Side-chain changes in a nanobody designed against 6-carboxy-5,6,7,8-tetrahydropterin synthase

The target was a bacterial 6-carboxy-5,6,7,8-tetrahydropterin synthase: MPYELKIETAFAAAHNLLNYCGQCENLHGHNWKIEIYVQGSELDKSGMLIDFKILKDHTNTILDVLDHTYLNELPIFTDKSPSSELIAEYIFIELEKMLSELPVQVKKIVAWESEKAAASFFR

The starting nanobody, numbered sequentially along its chain, was: QVQLVESGGGLVQPGGRLRLSCAASGFTFIRSLMQWYRQSPGTERELVAAIIVYLDATDYGDSVKGRFTISRDNAKTTVYLEMNSLKPEDTATYYCSAKQRGKRYWGRGTQVTVSS

Structure prediction before any mutation:
Amino acid sequence: MPYELKIETAFAAAHNLLNYCGQCENLHGHNWKIEIYVQGSELDKSGMLIDFKILKDHTNTILDVLDHTYLNELPIFTDKSPSSELIAEYIFIELEKMLSELPVQVKKIVAWESEKAAASFFR
Amino acid sequence: QVQLVESGGGLVQPGGRLRLSCAASGFTFIRSLMQWYRQSPGTERELVAAIIVYLDATDYGDSVKGRFTISRDNAKTTVYLEMNSLKPEDTATYYCSAKQRGKRYWGRGTQVTVSS
Repeated sequence: MPYELKIETAFAAAHNLLNYCGQCENLHGHNWKIEIYVQGSELDKSGMLIDFKILKDHTNTILDVLDHTYLNELPIFTDKSPSSELIAEYIFIELEKMLSELPVQVKKIVAWESEKAAASFFR
Repeated sequence: QVQLVESGGGLVQPGGRLRLSCAASGFTFIRSLMQWYRQSPGTERELVAAIIVYLDATDYGDSVKGRFTISRDNAKTTVYLEMNSLKPEDTATYYCSAKQRGKRYWGRGTQVTVSS
């Protein structure tokens, strides 16, 4: 697919990683930087794969729920460890649903938990 | 300005049912976490049910699982709590809450009393 668009955004949240130290969990937080890659081959009449405003709006619908929360309390992470991997996967799947009627594909989501450590989800 | 208006509380016998409503306005409803909490005198507020509005993902407190159902109507910007098989220990003030981008808002609450 010859065209790729990238946006970057961020959210801050807290989490515990379940089963990390057996019966003990430590609450801690991160500022996650999120990279979103979408791709496709068909441009609209204005020469856009997708309007960046539309892509950002869908992304904000997903991230506004996560931002400034304790992730473990969200229904989407019930009995799960909300790791950077699962965060990236969650964003990927939800954005894919939101874009399903458009001639674009979500290529990859990258969730940076720090400047030097990231997890990605892609098909 | 954010407003959350609960209704549907009342007096009901054990084993009965009630449906609570929370009409919401003043924020982007689809982007919110909506919750029901309850509180009895002398206790802390307890989470009863939660819903991520845009994707209809729900979760429940252990004491109400299988008896209570949270739902929403996006067109009316309203969340509901369907309460079945009510017990005396469900007696409390029930509060609607909205959370968006770290800010939490509360309704005034509606009283539910389960008594014979």

All structures and outcomes below were predicted by computation, and none was tested experimentally.

The first trial examined Y54H in the starting design, which served as the initial template. Binder Tyr54, in CDR2, lay against target Thr61, Ile62, Val65 and Met98 and hydrogen-bonded to Tyr90. The prediction was a large reduction in binding, with no reliable pose. The smaller, more polar histidine ring probably covered this mostly hydrophobic patch poorly.

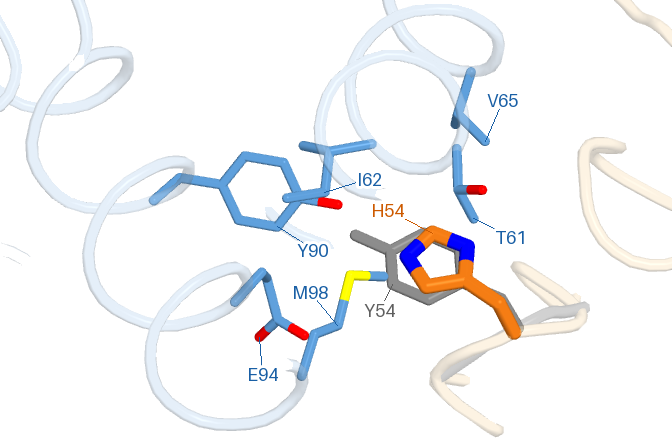
Y54H beside target Thr61, Ile62, Val65, Tyr90 and Met98, with the old side chain in gray, the new one in orange and target residues in blue. Each close-up shows one of several predicted models, with close polar atoms joined by dashes; the text counts only contacts that most of the models share.

Y54N replaced the same tyrosine with a short amide. When it was applied, predicted contact with the target weakened sharply, and the complex could not be modelled with confidence. Asparagine can form hydrogen bonds but presumably lacked the nonpolar surface needed between the target helices.

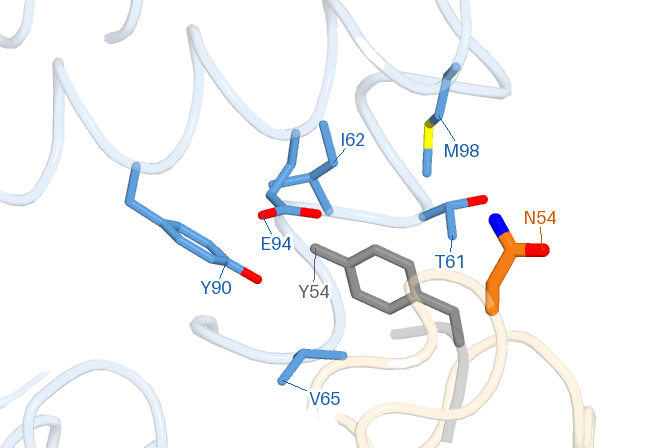
Y54N with target Thr61, Ile62, Val65, Tyr90 and Met98.

R31G changed CDR1, where Arg31 rested on target Asn60, Thr61 and Asp64. It also hydrogen-bonded to Thr61 and the Asp57 backbone and formed a salt bridge with Asp64. The change appeared strongly unfavorable to predicted binding, and no dependable pose emerged. Glycine likely gave up both the reach and the charge that suited this acidic helix.

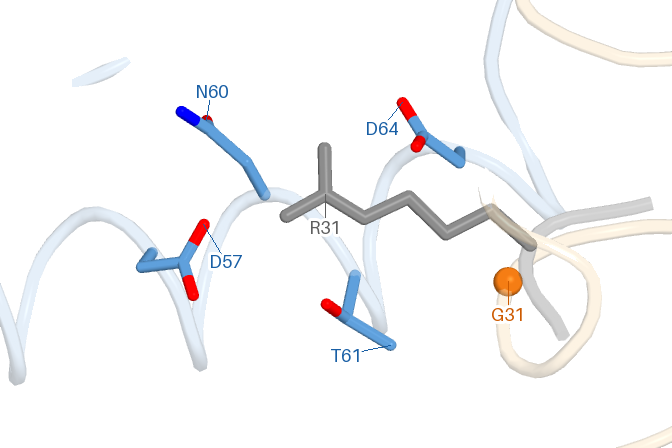
R31G with target Asp57, Asn60, Thr61 and Asp64.

A57P altered a CDR2 alanine that only grazed target Pro75 and Ile76. Introduced into the binder, it lowered the predicted affinity and left the binding mode uncertain. Such marginal contacts did not explain the loss, although proline may have distorted the binder's loop.

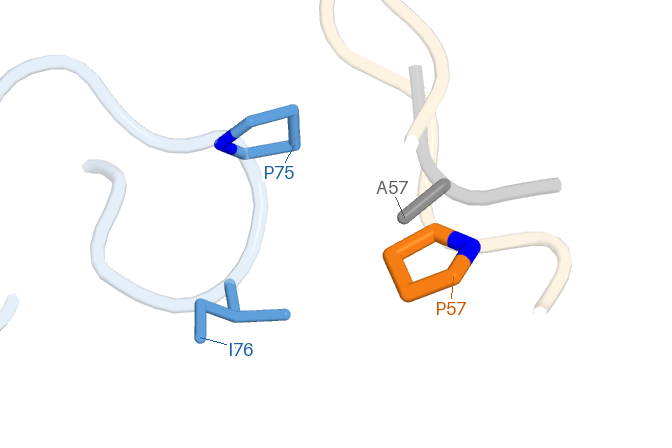
A57P near target Pro75 and Ile76.

The next trial examined A50E, at a CDR2 alanine that brushed target Pro75. The prediction was reduced binding, without a trustworthy pose. A longer, charged side chain may have been hard to accommodate beside the nonpolar proline.

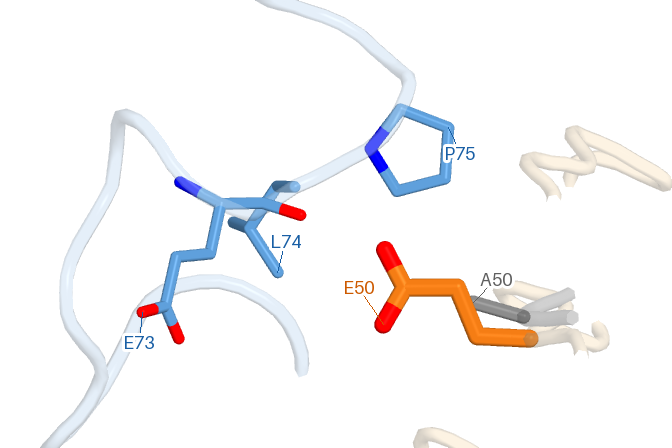
A50E near target Glu73, Leu74 and Pro75.

I52F/D59F placed two aromatic rings in CDR2. Binder Ile52 had nestled against target Val65, Pro75 and Ile76, while Asp59 touched Pro75 and Thr78 and hydrogen-bonded to the latter. With both changes applied, the modelled interaction became much weaker and no pose was convincing. Crowding and loss of the hydrogen bond were plausible causes, but neither change was tested alone.

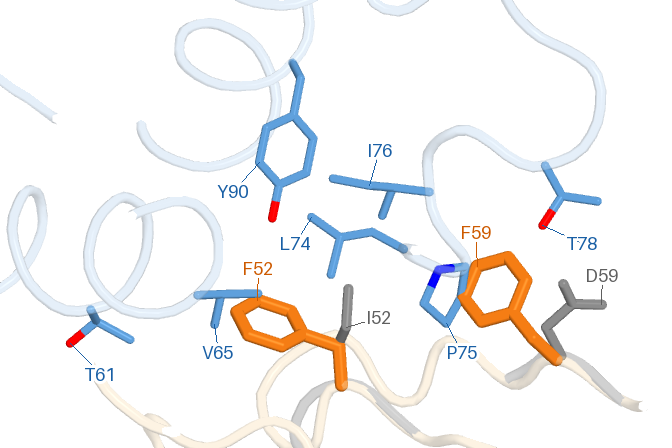
I52F/D59F laid onto the template's pose, with target Val65, Pro75, Ile76 and Thr78.

R31E reversed the charge of the binder arginine that engaged target Asp57, Asn60, Thr61 and Asp64. It appeared highly unfavorable to computed binding and yielded no reliable complex. Glutamate would probably be repelled by the aspartates. Together with R31G, this suggested that the site needed a long, positively charged side chain.

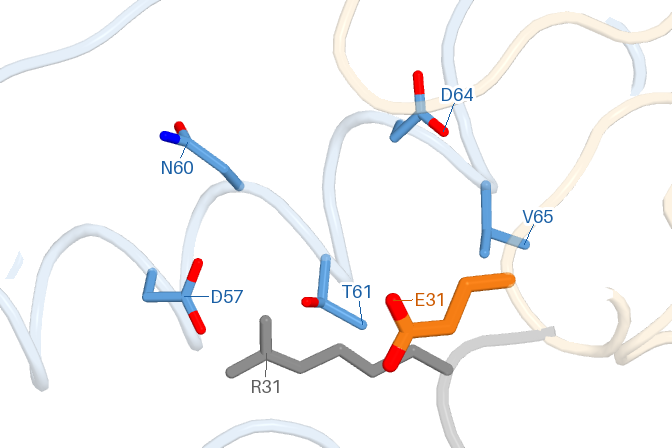
R31E with target Asp57, Asn60, Thr61 and Asp64.

L55P replaced a CDR2 leucine that leaned on target Ile76, Tyr90 and Glu94. In the binder, this change compromised the predicted affinity, and the pose was unresolved. Proline restricts the backbone and has no amide hydrogen, so it may have disturbed the turn carrying neighboring Tyr54.

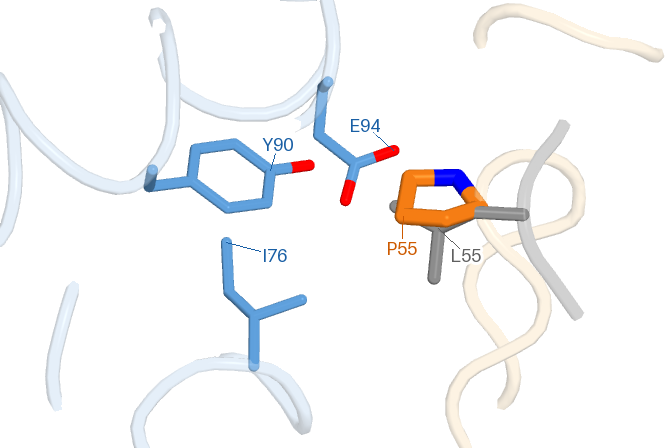
L55P with target Ile76, Tyr90 and Glu94.

The following trial examined L33M/L55S. Binder Leu33, in CDR1, contacted target Leu74, and Leu55 contacted Ile76, Tyr90 and Glu94. The prediction was a large enhancement of binding, and this variant became the template. Met33 kept the Leu74 contact, whereas Ser55 only skimmed Glu94. The contacts did not account for the gain, and credit could not be assigned to either change. Flexible methionine may have fitted better, or a small polar residue may have been a better neighbor for the glutamate.

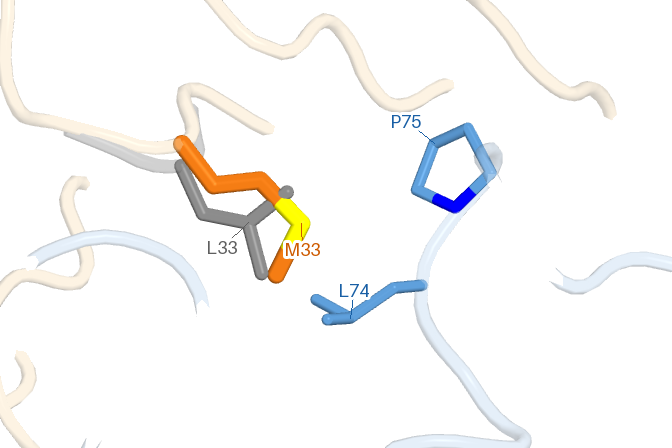
L33M with target Leu74 and Pro75.

S55N lengthened the new serine, which had little contact beyond a light touch on target Glu94. When it was applied, the predicted interaction strengthened, and the change was carried into the template. Asn55 hydrogen-bonded to target Tyr90 and Glu94. Its amide probably reached polar groups that serine was too short to engage and that leucine could not bond with.

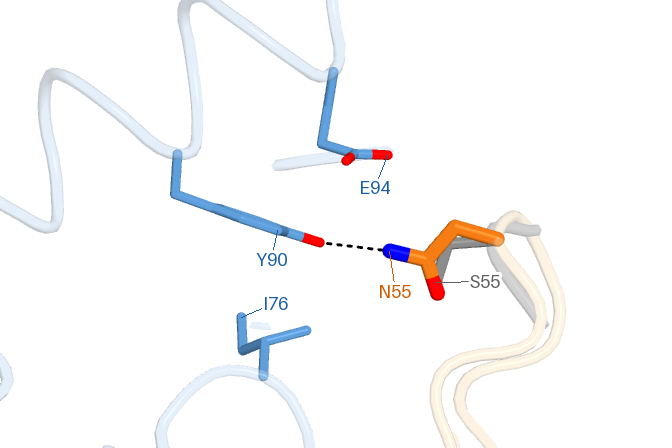
S55N with target Ile76, Tyr90 and Glu94.

M33Y put a ring in place of the binder methionine resting on target Leu74. It seemed largely inconsequential for predicted binding, and the template kept Met33. Tyr33 contacted Leu74 and Pro75 and hydrogen-bonded to the Glu73 backbone, but binder Asp59 lost its hydrogen bond to target Thr78. These effects may have offset each other.

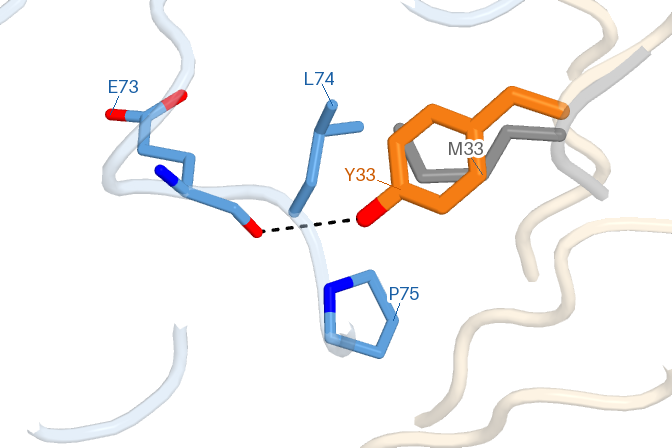
M33Y with target Glu73, Leu74 and Pro75.

I52P changed the isoleucine seated among target Val65, Pro75 and Ile76. Introduced into the template, it severely compromised the predicted affinity, and the binder could not be placed with confidence. Proline probably filled less of this hydrophobic site and may also have disrupted the strand leading into the CDR2 turn.

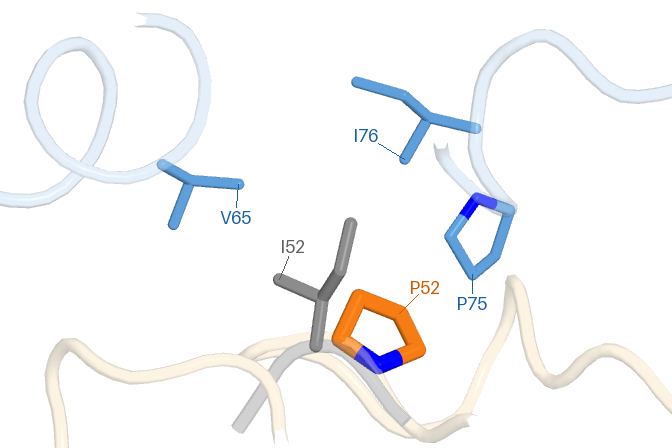
I52P laid onto the template's pose, with target Val65, Pro75 and Ile76.

Another trial examined N55K/R101Y. Binder Asn55 hydrogen-bonded to target Tyr90 and Glu94, while Arg101, in CDR3, lay on Asp64 and formed salt bridges with Asp64 and Asp67. The prediction was greatly reduced binding, with no credible pose. Tyrosine could not preserve the charge pairing, and lysine may have been too long to replace the amide, but their contributions were not separated.

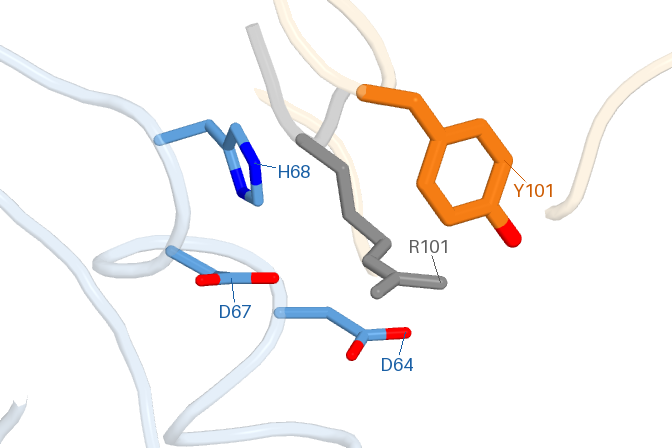
R101Y laid onto the template's pose, with target Asp64, Asp67 and His68.

Y54F removed the hydroxyl of binder Tyr54, which in this template touched target Thr61, Ile62, Val65, Glu94 and Met98 and hydrogen-bonded to Tyr90. With the change applied, modelled binding strengthened, and the variant became the template. Phe54 kept the ring's packing without the bond to Tyr90, and binder Asn55 lost its hydrogen bond to Glu94. Considered alongside histidine and asparagine, this suggested that the site rewarded a large nonpolar ring. The hydroxyl may have cost more to bury than its hydrogen bond returned.

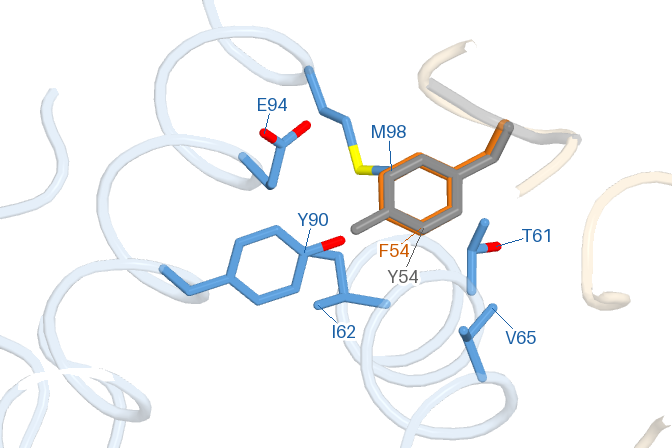
Y54F with target Thr61, Ile62, Val65, Tyr90, Glu94 and Met98.

D56G/R104E altered Asp56 in CDR2 and Arg104 in CDR3, neither of which touched the target consistently. The pair appeared to make little difference to predicted binding and was not adopted. The new residues also made no lasting contact, which probably explained why even a charge reversal was tolerated.

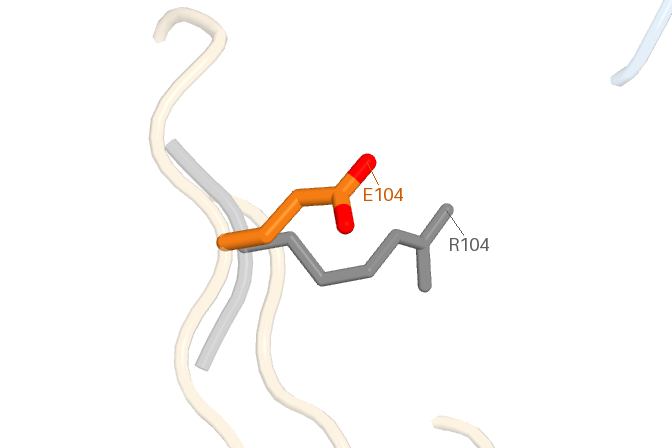
R104E, with no target residue close enough to be drawn.

D56G was then tested alone, at the same aspartate outside the interface. Introduced into the template, it roughly conserved the predicted affinity and was not carried forward. Gly56 likewise stayed clear of the target, so the paired result was unlikely to have concealed opposing effects.

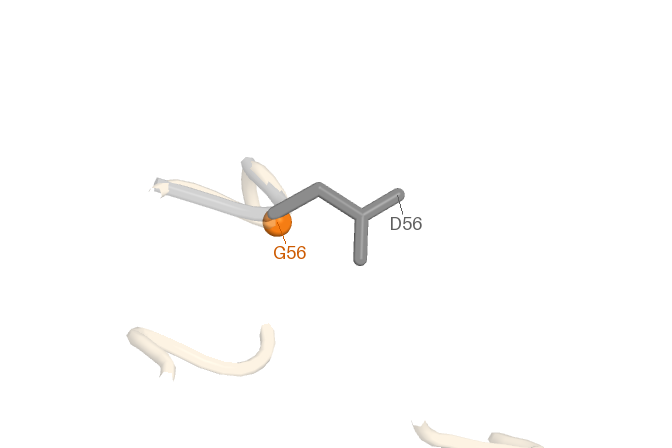
D56G, with no target residue close enough to be drawn.

A further trial examined A50Y, at the binder alanine just within reach of target Pro75. The prediction was a large reduction in binding, and the template was unchanged. Tyr50 settled against Pro75 and binder Asn55 regained its hydrogen bond to Glu94, but binder Asp59 lost its contact with Pro75. The ring may have crowded that neighbor away. As with A50E, the result suggested little room for a larger side chain.

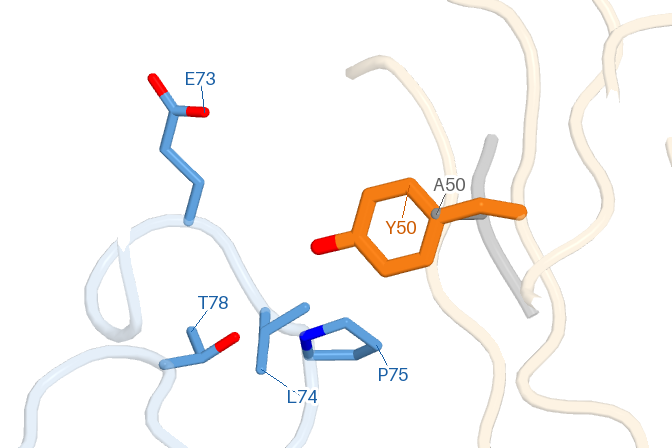
A50Y with target Glu73, Leu74, Pro75 and Thr78.

The best design overall carried L33M/Y54F/L55N. It had a confidently modelled interface and was predicted to bind far better than the starting nanobody. Its sequence was: QVQLVESGGGLVQPGGRLRLSCAASGFTFIRSMMQWYRQSPGTERELVAAIIVFNDATDYGDSVKGRFTISRDNAKTTVYLEMNSLKPEDTATYYCSAKQRGKRYWGRGTQVTVSS

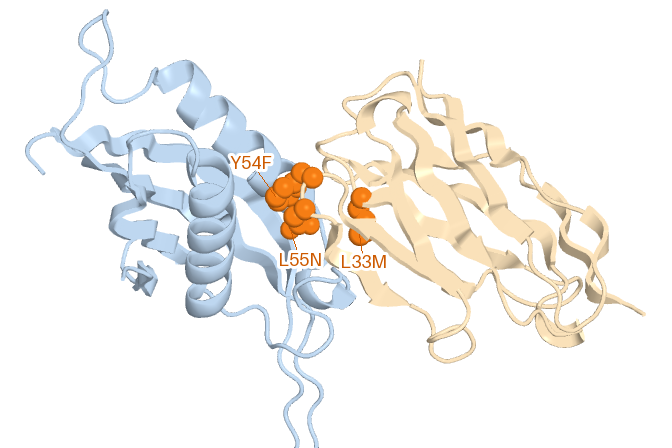
The final complex, with the target in pale blue, the binder in pale orange and the side chains that differ from the start as orange spheres.

Taken together, the predictions favored a hydrophobic center bordered by matched polar groups. The center called for a nonpolar aromatic ring at binder position 54, against target Thr61, Ile62, Val65 and Met98, and isoleucine at 52, against Val65, Pro75 and Ile76. Methionine at 33 covered target Leu74 and Pro75, with tyrosine about equivalent. At the border, the predictions favored arginine at 31, paired with target Asp57 and Asp64, and a neutral amide at 55, hydrogen-bonded to Tyr90. Binder Arg101, paired with Asp64, and Asp59, bonded to Thr78, also appeared worth keeping, although each was changed only in combination. The predictions argued against smaller polar residues at 54, glycine or an acid at 31, enlargement of Ala50, and proline at 52, 55 or 57, while the changes tried at 56 and 104 mattered little.